The target was a fungal carbonic anhydrase.

Target sequence: MRASRAGVVVLSCSDPRLNPYQILGIDETLKATMVRNAGGRAFDAIRTLSVLQTIGAPGTIVVMHHTDCGMTHFHDADIKKALVEIAPQEKTSIEASKFGEIKNSIREDIELLKASPLIKDDTQIIGLAYDTATGALTEVEEAKSAL

Starting nanobody, numbered sequentially rather than by an antibody scheme: QVQLQESGGGLVQAGGSLRLSCAASERLSSDTTIGWFRQGPGKEREFAAAISLYNGIMYYADSVKGRFTISRDNDKNTVYLQMNSLKPDDTAVYYCAARNERIIFSLSREEKYDYWGQGTQVTVSS

Modelled complex:
């Protein structure tokens, strides 16, 4: 299967207040696939992103995190404690899990995707912070060469 | 061909405010992206803010978010940059730039913009 490098994958939070198509101004003329999880986190999307590379071959991955995400109120330890209370017999599995805090998370996720051998080297990776209160985007750029 | 003219620059004390205007010579299409860039003394030109006329979404550089607000008028011929809580580091020539197409990603890249104004000087004294 041959795939166009014009395609885009948008990774964003599952928060139902987000409409990534509307936020990013994406319509049917841009082939965009939406991947959503808790916090819009890359570590929890690697399998999906690697599979999408074989089906659609997107040239761009957008990581969009928002400022009022439910994950900003919890550390991994808080989530683990709550889950162990629900299912104490799963304690070892729960404590080994990663849930992903939303502090400095966009830069962390950009770095993870760039370093991943499962993501093609020539994939453009864009990090965006969406402020749900103002509706504004901020482009989070890693250090530019020669900036 | 679109011509852009900036106005509203000047001298202001730190903590003060200025409002810059970018007037276009003709009606801008609904797909147009308008950006503001700035170049401080001895520095490379850097992105400050952009607005999409397609969906109204606003983009900000991290260095100005919360202090600068980009907006447009209802006839879409003029875009504004409201600059509050100004710092000496905001001293720069501010350029308005446009592309008559949507720029969906990487709006901070100068090469995406086709038309540039001549710039207006903003000086923030301590």
């Amino acid at each position: 299967m041959r795939a166009s490098r014009a395609g885009v994958v948008v990774l964003s939070c599952s928060d139902p207040r987000l409409n990534p198509y509307q936020i990013l101004g994406i319509d049917e003329t841009l082939k965009a696939t939406m991947v959503r999880n808790a916090g819009g986190r890359a570590f929890d999307a690697i399998r999906t992103l690697s599979v999408l590379q074989t089906i659609g071959a997107p040239g761009t991955i957008v990581v969009m995190h928002h400022t009022d995400c439910g994950m900003t109120h919890f550390h991994d330890a808080d989530i683990k404690k709550a889950l162990v209370e629900i299912a104490p017999q799963e304690k070892t599995s729960i404590e080994a899990s990663k849930f992903g805090e939303i502090k400095n998370s966009i830069r962390e996720d950009i770095e993870l995707l760039k370093a991943s051998p499962l993501i093609k080297d020539d994939t453009q990776i864009i990090g965006l912070a969406y402020d749900t209160a103002t509706g504004a985007l901020t482009e989070v750029e890693e250090a530019k060469s020669a900036l | 061909q679109v011509q852009l003219q900036e106005s509203g620059g000047g001298l202001v004390q730190a903590g003060g405010s200025l409002r810059l205007s970018c007037a276009a010579s003709e009606r801008l299409s609904s797909d147009t992206t308008i950006g503001w860039f700035r170049q401080g003394p001895g520095k490379e030109r850097e992105f400050a803010a952009a607005i999409s006329l397609y969906n109204g979404i606003m983009y900000y550089a991290d260095s100005v978010k919360g202090r600068f607000t980009i907006s447009r008028d209802n006839d879409k011929n003029t875009v504004y940059l409201q600059m509050n809580s100004l710092k000496p580091d905001d001293t720069a020539v501010y350029y308005c730039a446009a592309r008559n197409e949507r720029i969906i990603f990487s709006l901070s890249r100068e090469e995406k913009y086709d038309y540039w104004g001549q710039g207006t000087q903003v000086t923030v004294s301590s």

All structures and binding outcomes here were predicted by computer, not measured.

## Round 1: R102L

The replacement R102L in CDR3 was predicted to destabilize the complex severely. The binder's Arg102 had formed a salt bridge with target Asp27 and a hydrogen bond to the backbone of target Gly25. A leucine side chain can do neither, and the variant could not be placed reliably on the target. The starting design remained the template, the best design so far.

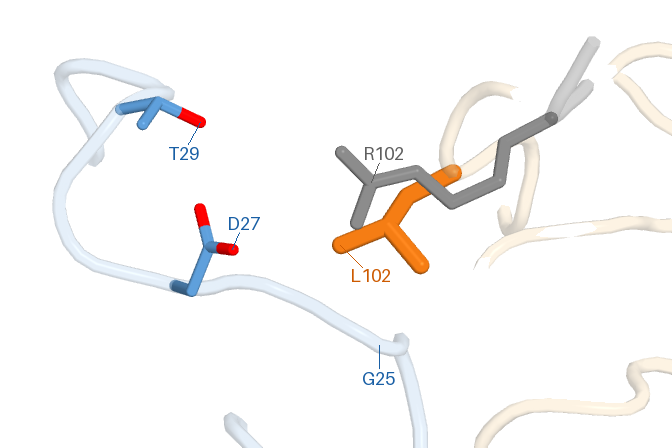
R102L beside target Gly25, Asp27 and Thr29, with the old side chain in gray, the new one in orange and target residues in blue. Dashes in these pictures mark polar contacts in a single prediction; the text goes by what most predictions agree on, which may be fewer bonds.

## Round 2: M58T/R109E

Together, M58T in CDR2 and R109E in CDR3 were predicted to stabilize the complex. Thr58 gave up methionine's packing against target Ala136 but kept the backbone hydrogen bond with target Leu137. Arg109 had only grazed target Lys144, whereas Glu109 hydrogen-bonded to target Gln124.

Nearby, binder Ile57 gained contact with target Gly135, and binder Tyr59 with target Glu139, although Arg102 lost its bond to target Gly25. Threonine favors extended backbones and may have suited the pairing with this target strand, but neither replacement was tested alone. Both entered the template.

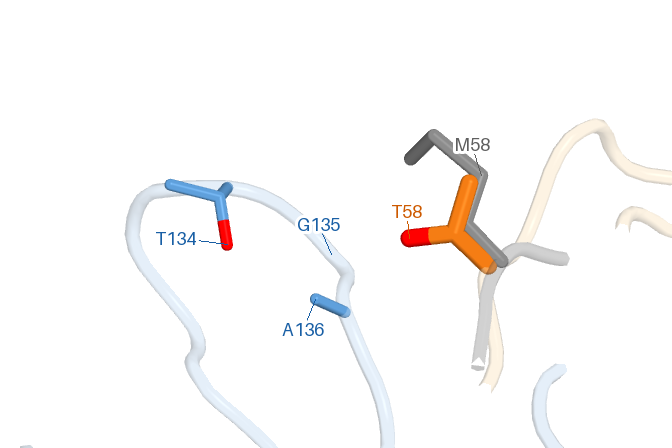
M58T with target Thr134, Gly135 and Ala136.

## Round 3: Y54L/T58W

Strong destabilization was predicted for the CDR2 pair Y54L/T58W. In the template, Tyr54 lay against target Gly25, and Thr58 paired with the backbone of target Leu137. The variant had no dependable binding mode and was dropped. Leucine may have covered the glycine less well than a flat ring, or tryptophan may have crowded the paired strands.

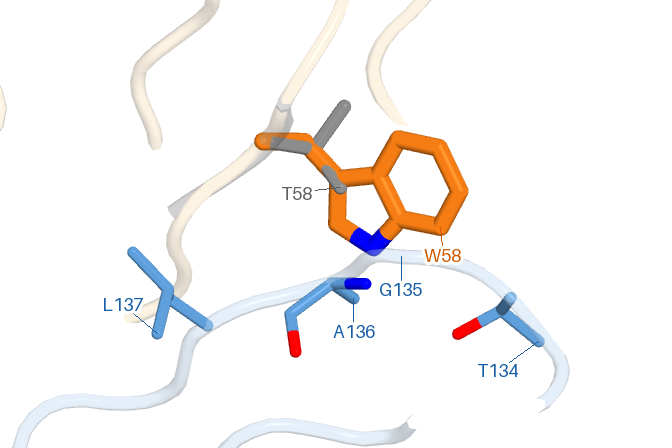
T58W laid onto the earlier design's pose, with target Thr134 through Leu137.

## Round 4: S106F

S106F, in CDR3, was predicted to destabilize the complex greatly. The small, polar Ser106 had made only glancing contact with target Ile126. A phenyl ring might have been hard to accommodate in this version of the loop, but without a trustworthy structure the cause stayed unclear. The template kept serine.

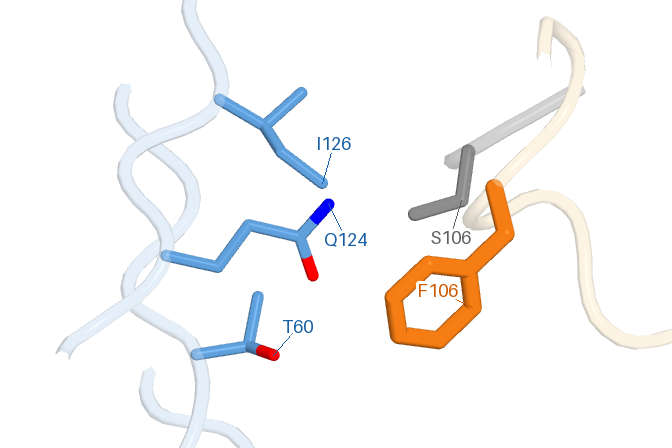
S106F superimposed on the earlier design's pose, near target Thr60, Gln124 and Ile126.

## Round 5: T58D/Y59Q

With T58D/Y59Q in CDR2, the complex was predicted to be much less stable. Beside the backbone bond from Thr58, binder Tyr59 had rested against target Leu128, Leu137 and Glu139, also hydrogen-bonding to that glutamate. Glutamine lacks the ring that covered the leucines, and aspartate is a poor strand former, so either could have been responsible. No convincing arrangement emerged, and the template stood.

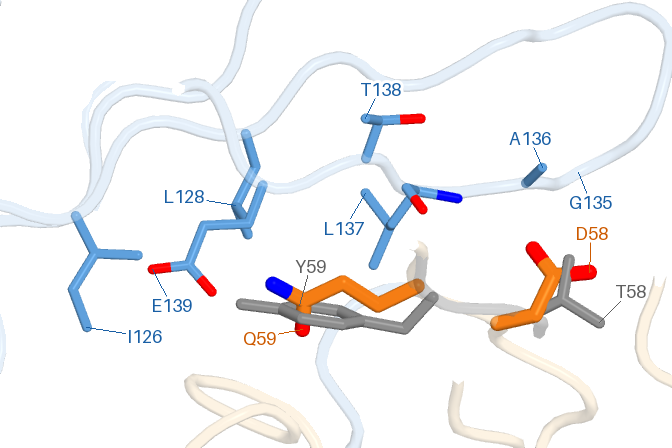
T58D/Y59Q laid onto the earlier design's pose, with target residues including Leu128, Leu137 and Glu139.

## Round 6: R102F/I103V

The CDR3 replacements R102F/I103V were predicted to destabilize the complex sharply and were discarded. Arg102 had been paired with target Asp27, while Ile103 touched target Leu30. Phenylalanine removed the positive charge and valine shortened the hydrophobic reach. Either might have loosened the hold on this target loop, though the new contacts could not be resolved.

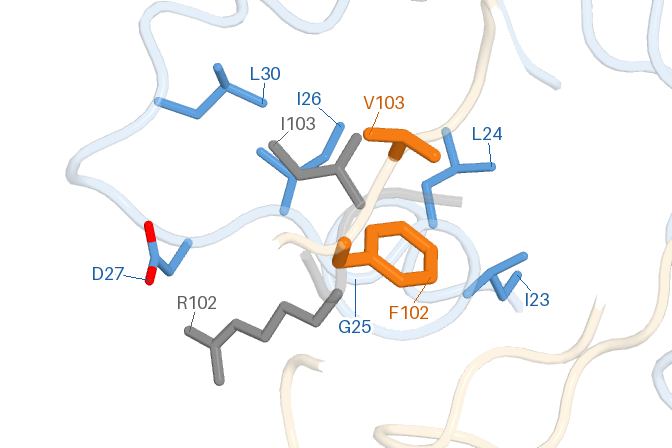
R102F/I103V facing target Ile23 through Asp27 and Leu30.

## Round 7: I103P/S108G

A large predicted loss of stability followed I103P/S108G in CDR3. Ile103 had leaned on target Leu30, and Ser108 had hydrogen-bonded to target Glu139. Glycine removes that hydroxyl and frees the backbone, whereas proline restricts it, so the loop may have changed shape. The variant's placement was uncertain, and the template was unchanged.

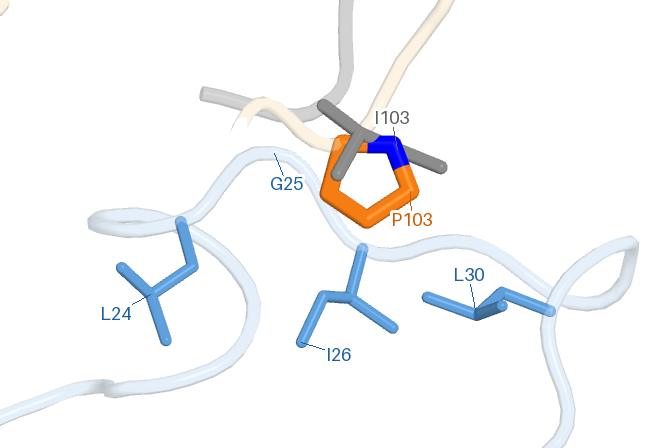
I103P with target Leu24, Gly25, Ile26 and Leu30.

## Round 8: F105I

F105I in CDR3 was predicted to stabilize the complex. Phe105 had occupied a hydrophobic patch formed by target Val8, Leu24, Ile26, Leu30 and Val62. Ile105 let go of Leu30 but retained the rest. Elsewhere, binder framework residue Asp62 gained a salt bridge with target Arg107, and Arg102 recovered its bond to the backbone of target Gly25.

The smaller, branched side chain may have let the nanobody settle more comfortably while still covering the patch. This variant became the template.

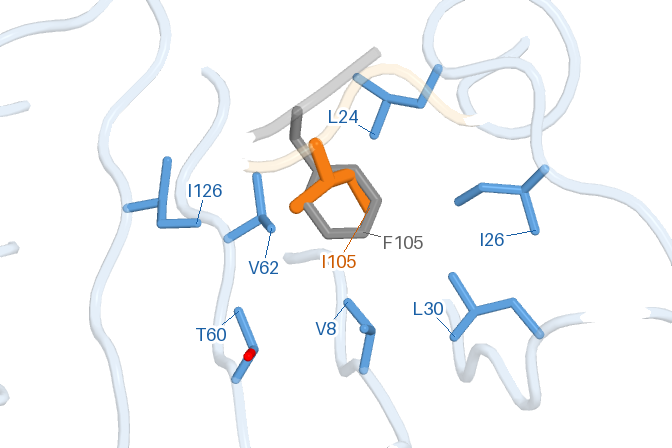
F105I among target Val8, Leu24, Ile26, Leu30 and Val62.

## Round 9: Y59N/R102N

Y59N/R102N, spanning CDR2 and CDR3, was predicted to destabilize the complex heavily. Tyr59 had engaged target Leu128, Leu137 and Glu139, and Arg102 had engaged target Gly25 and Asp27. Short, neutral asparagine probably could replace neither the ring's broad surface nor the arginine's reach. The variant found no clear position on the target and was set aside.

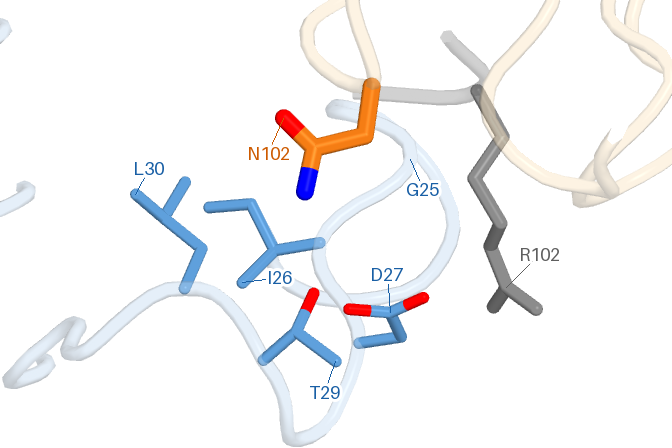
R102N near target Gly25, Ile26, Asp27, Thr29 and Leu30.

## Round 10: I57V

Predicted stability was essentially unchanged by I57V in CDR2. Ile57 had contacted target Ile23, Gly135 and Leu137, while the shorter valine reached only Leu137. Binder Arg102 also lost its bond to target Gly25, and binder Ile104 its packing with target Leu137. These contacts apparently contributed little on balance. The template retained isoleucine.

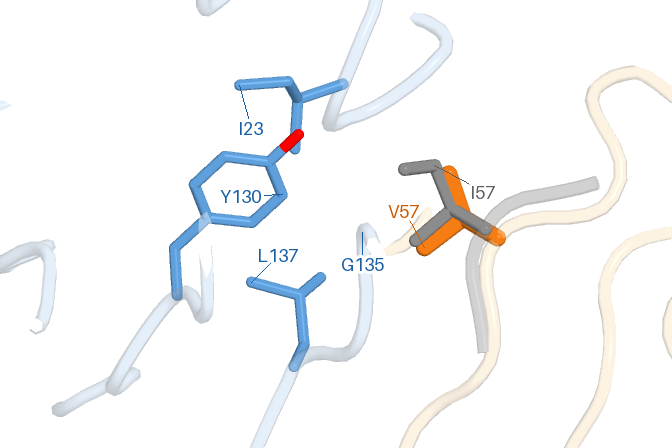
I57V with target Ile23, Tyr130, Gly135 and Leu137.

## Round 11: R102F

On its own, R102F was predicted to destabilize the complex severely. Arginine had supplied packing and a salt bridge at target Asp27, plus the hydrogen bond to target Gly25. As with leucine in round 1, a hydrophobic substitute gave no reliable structure, suggesting that this loop preferred a long, polar, positively charged partner. Arg102 stayed.

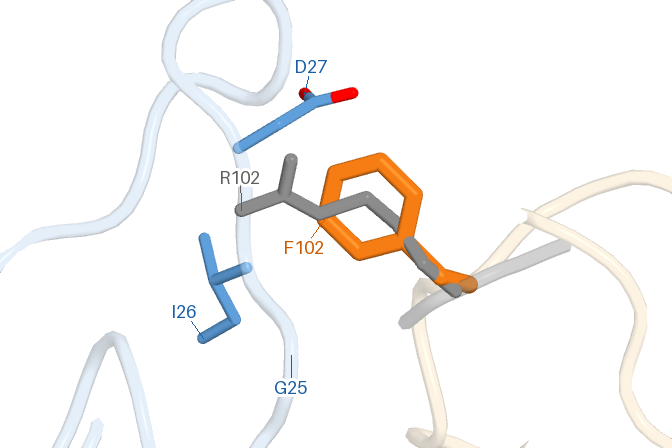
R102F beside target Gly25, Ile26 and Asp27.

## Round 12: I57M/I103Y

Combining I57M in CDR2 with I103Y in CDR3 was predicted to destabilize the complex markedly. Met57 kept target Leu137 but traded target Ile23 and Gly135 for Tyr130. Tyr103 touched target Ile26 and Leu30, just as isoleucine had.

Other losses appeared in CDR2. Binder Asn55 lost its hydrogen bond to the backbone of target Ile23, and Tyr59 lost both its packing with target Leu128 and its bond to target Glu139. One or both longer side chains may therefore have displaced their neighbors. Neither was kept.

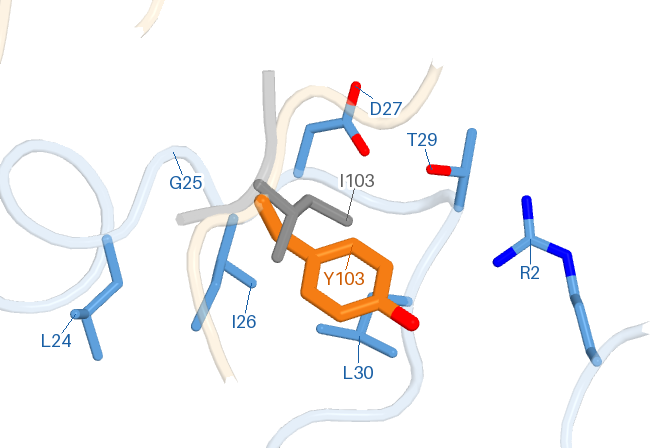
I103Y with target residues including Ile26, Asp27 and Leu30.

## Round 13: I104W/I105L

The prediction for I104W/I105L in CDR3 was a far less stable complex. Ile104 had nestled against target Ile23, Leu24 and Leu137 and shared a backbone hydrogen bond with Leu24. Ile105 had covered the patch around target Val8 and Val62. Tryptophan's bulk or leucine's different branching could have spoiled this fit, but no credible structure was available to distinguish them. Both isoleucines remained.

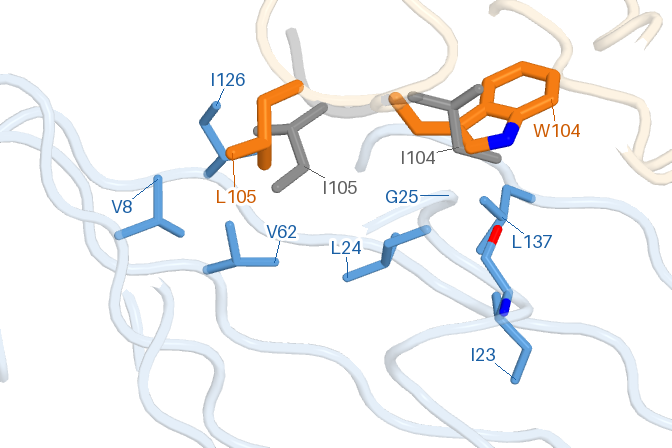
I104W/I105L with target residues including Val8, Ile23, Leu24, Val62 and Leu137.

## Round 14: I103P/S106F

The CDR3 pair I103P/S106F was predicted to stabilize the complex and was carried into the template. Pro103 kept contact with target Leu30 and exchanged target Ile26 for Asp27. Where Ser106 had merely brushed target Gln124 and Ile126, Phe106 packed against both and reached target Val8 and Thr60. Binder Ile105 lost target Ile26. Arg102 lost its salt bridge and hydrogen bond but lay against target Gly25 and Asp27, so those polar bonds were not indispensable.

Each replacement had appeared in a strongly destabilizing prediction, S106F alone and I103P with S108G, both while position 105 was phenylalanine. Ile105 may have made room for the new ring, or proline may have reshaped the loop to present it. The rounds did not separate these explanations.

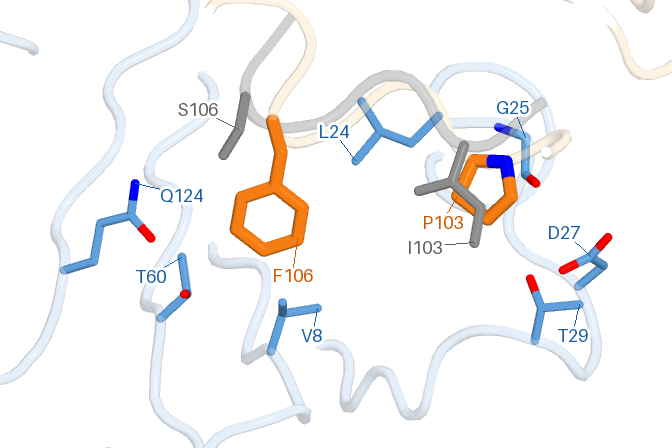
I103P/S106F with target residues including Val8, Asp27, Thr60 and Gln124.

## Round 15: I57V

On the new template, I57V was predicted neither to stabilize nor to destabilize the complex appreciably. Valine lost contact with target Gly135 but held on to target Leu137. As in round 10, a smaller branched side chain seemed sufficient, and the template kept Ile57.

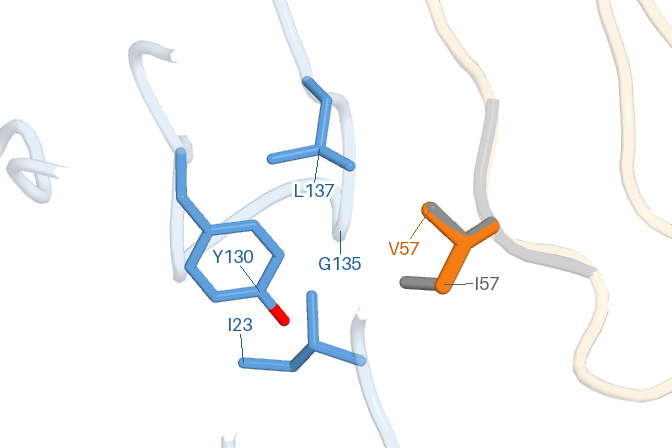
I57V near target Ile23, Tyr130, Gly135 and Leu137.

## The resulting design

The best design came from round 14. It carried M58T/I103P/F105I/S106F/R109E and was predicted to form a far more stable complex than the starting nanobody, with a confidently modelled interface.

Final sequence: QVQLQESGGGLVQAGGSLRLSCAASERLSSDTTIGWFRQGPGKEREFAAAISLYNGITYYADSVKGRFTISRDNDKNTVYLQMNSLKPDDTAVYYCAARNERPIIFLSEEEKYDYWGQGTQVTVSS

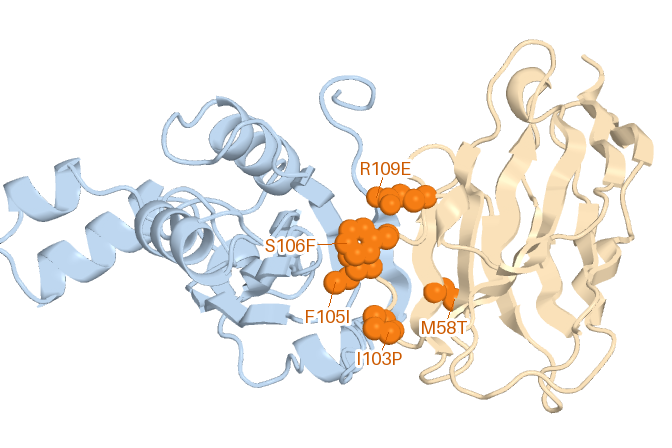
The whole final complex, with the target in pale blue, the binder in pale orange and side chains that differ from the start as orange spheres.

The predictions favored a binder that paired its backbone with target Gly135 to Glu139, here through Thr58, Tyr60 and Asp62. Alongside, they favored a branched hydrophobic residue at binder position 57, either isoleucine or valine, and a tyrosine at 59 to cover target Leu128 and Leu137 while bonding to Glu139.

In CDR3, they favored isoleucines at 104 and 105 over the hydrophobic surface around target Leu24, with Phe106 extending the packing only in the company of Pro103 and Ile105. Polar residues bordered this core: Arg102 by target Asp27, Ser108 by target Glu139 and Glu109 by target Gln124.

The clearest change to avoid was replacing Arg102, since every variant lacking it was predicted to be far less stable. Tryptophan at binder position 58 or 104, smaller polar residues at 59, and Met57 with Tyr103 were also disfavored, although that evidence came only from paired replacements.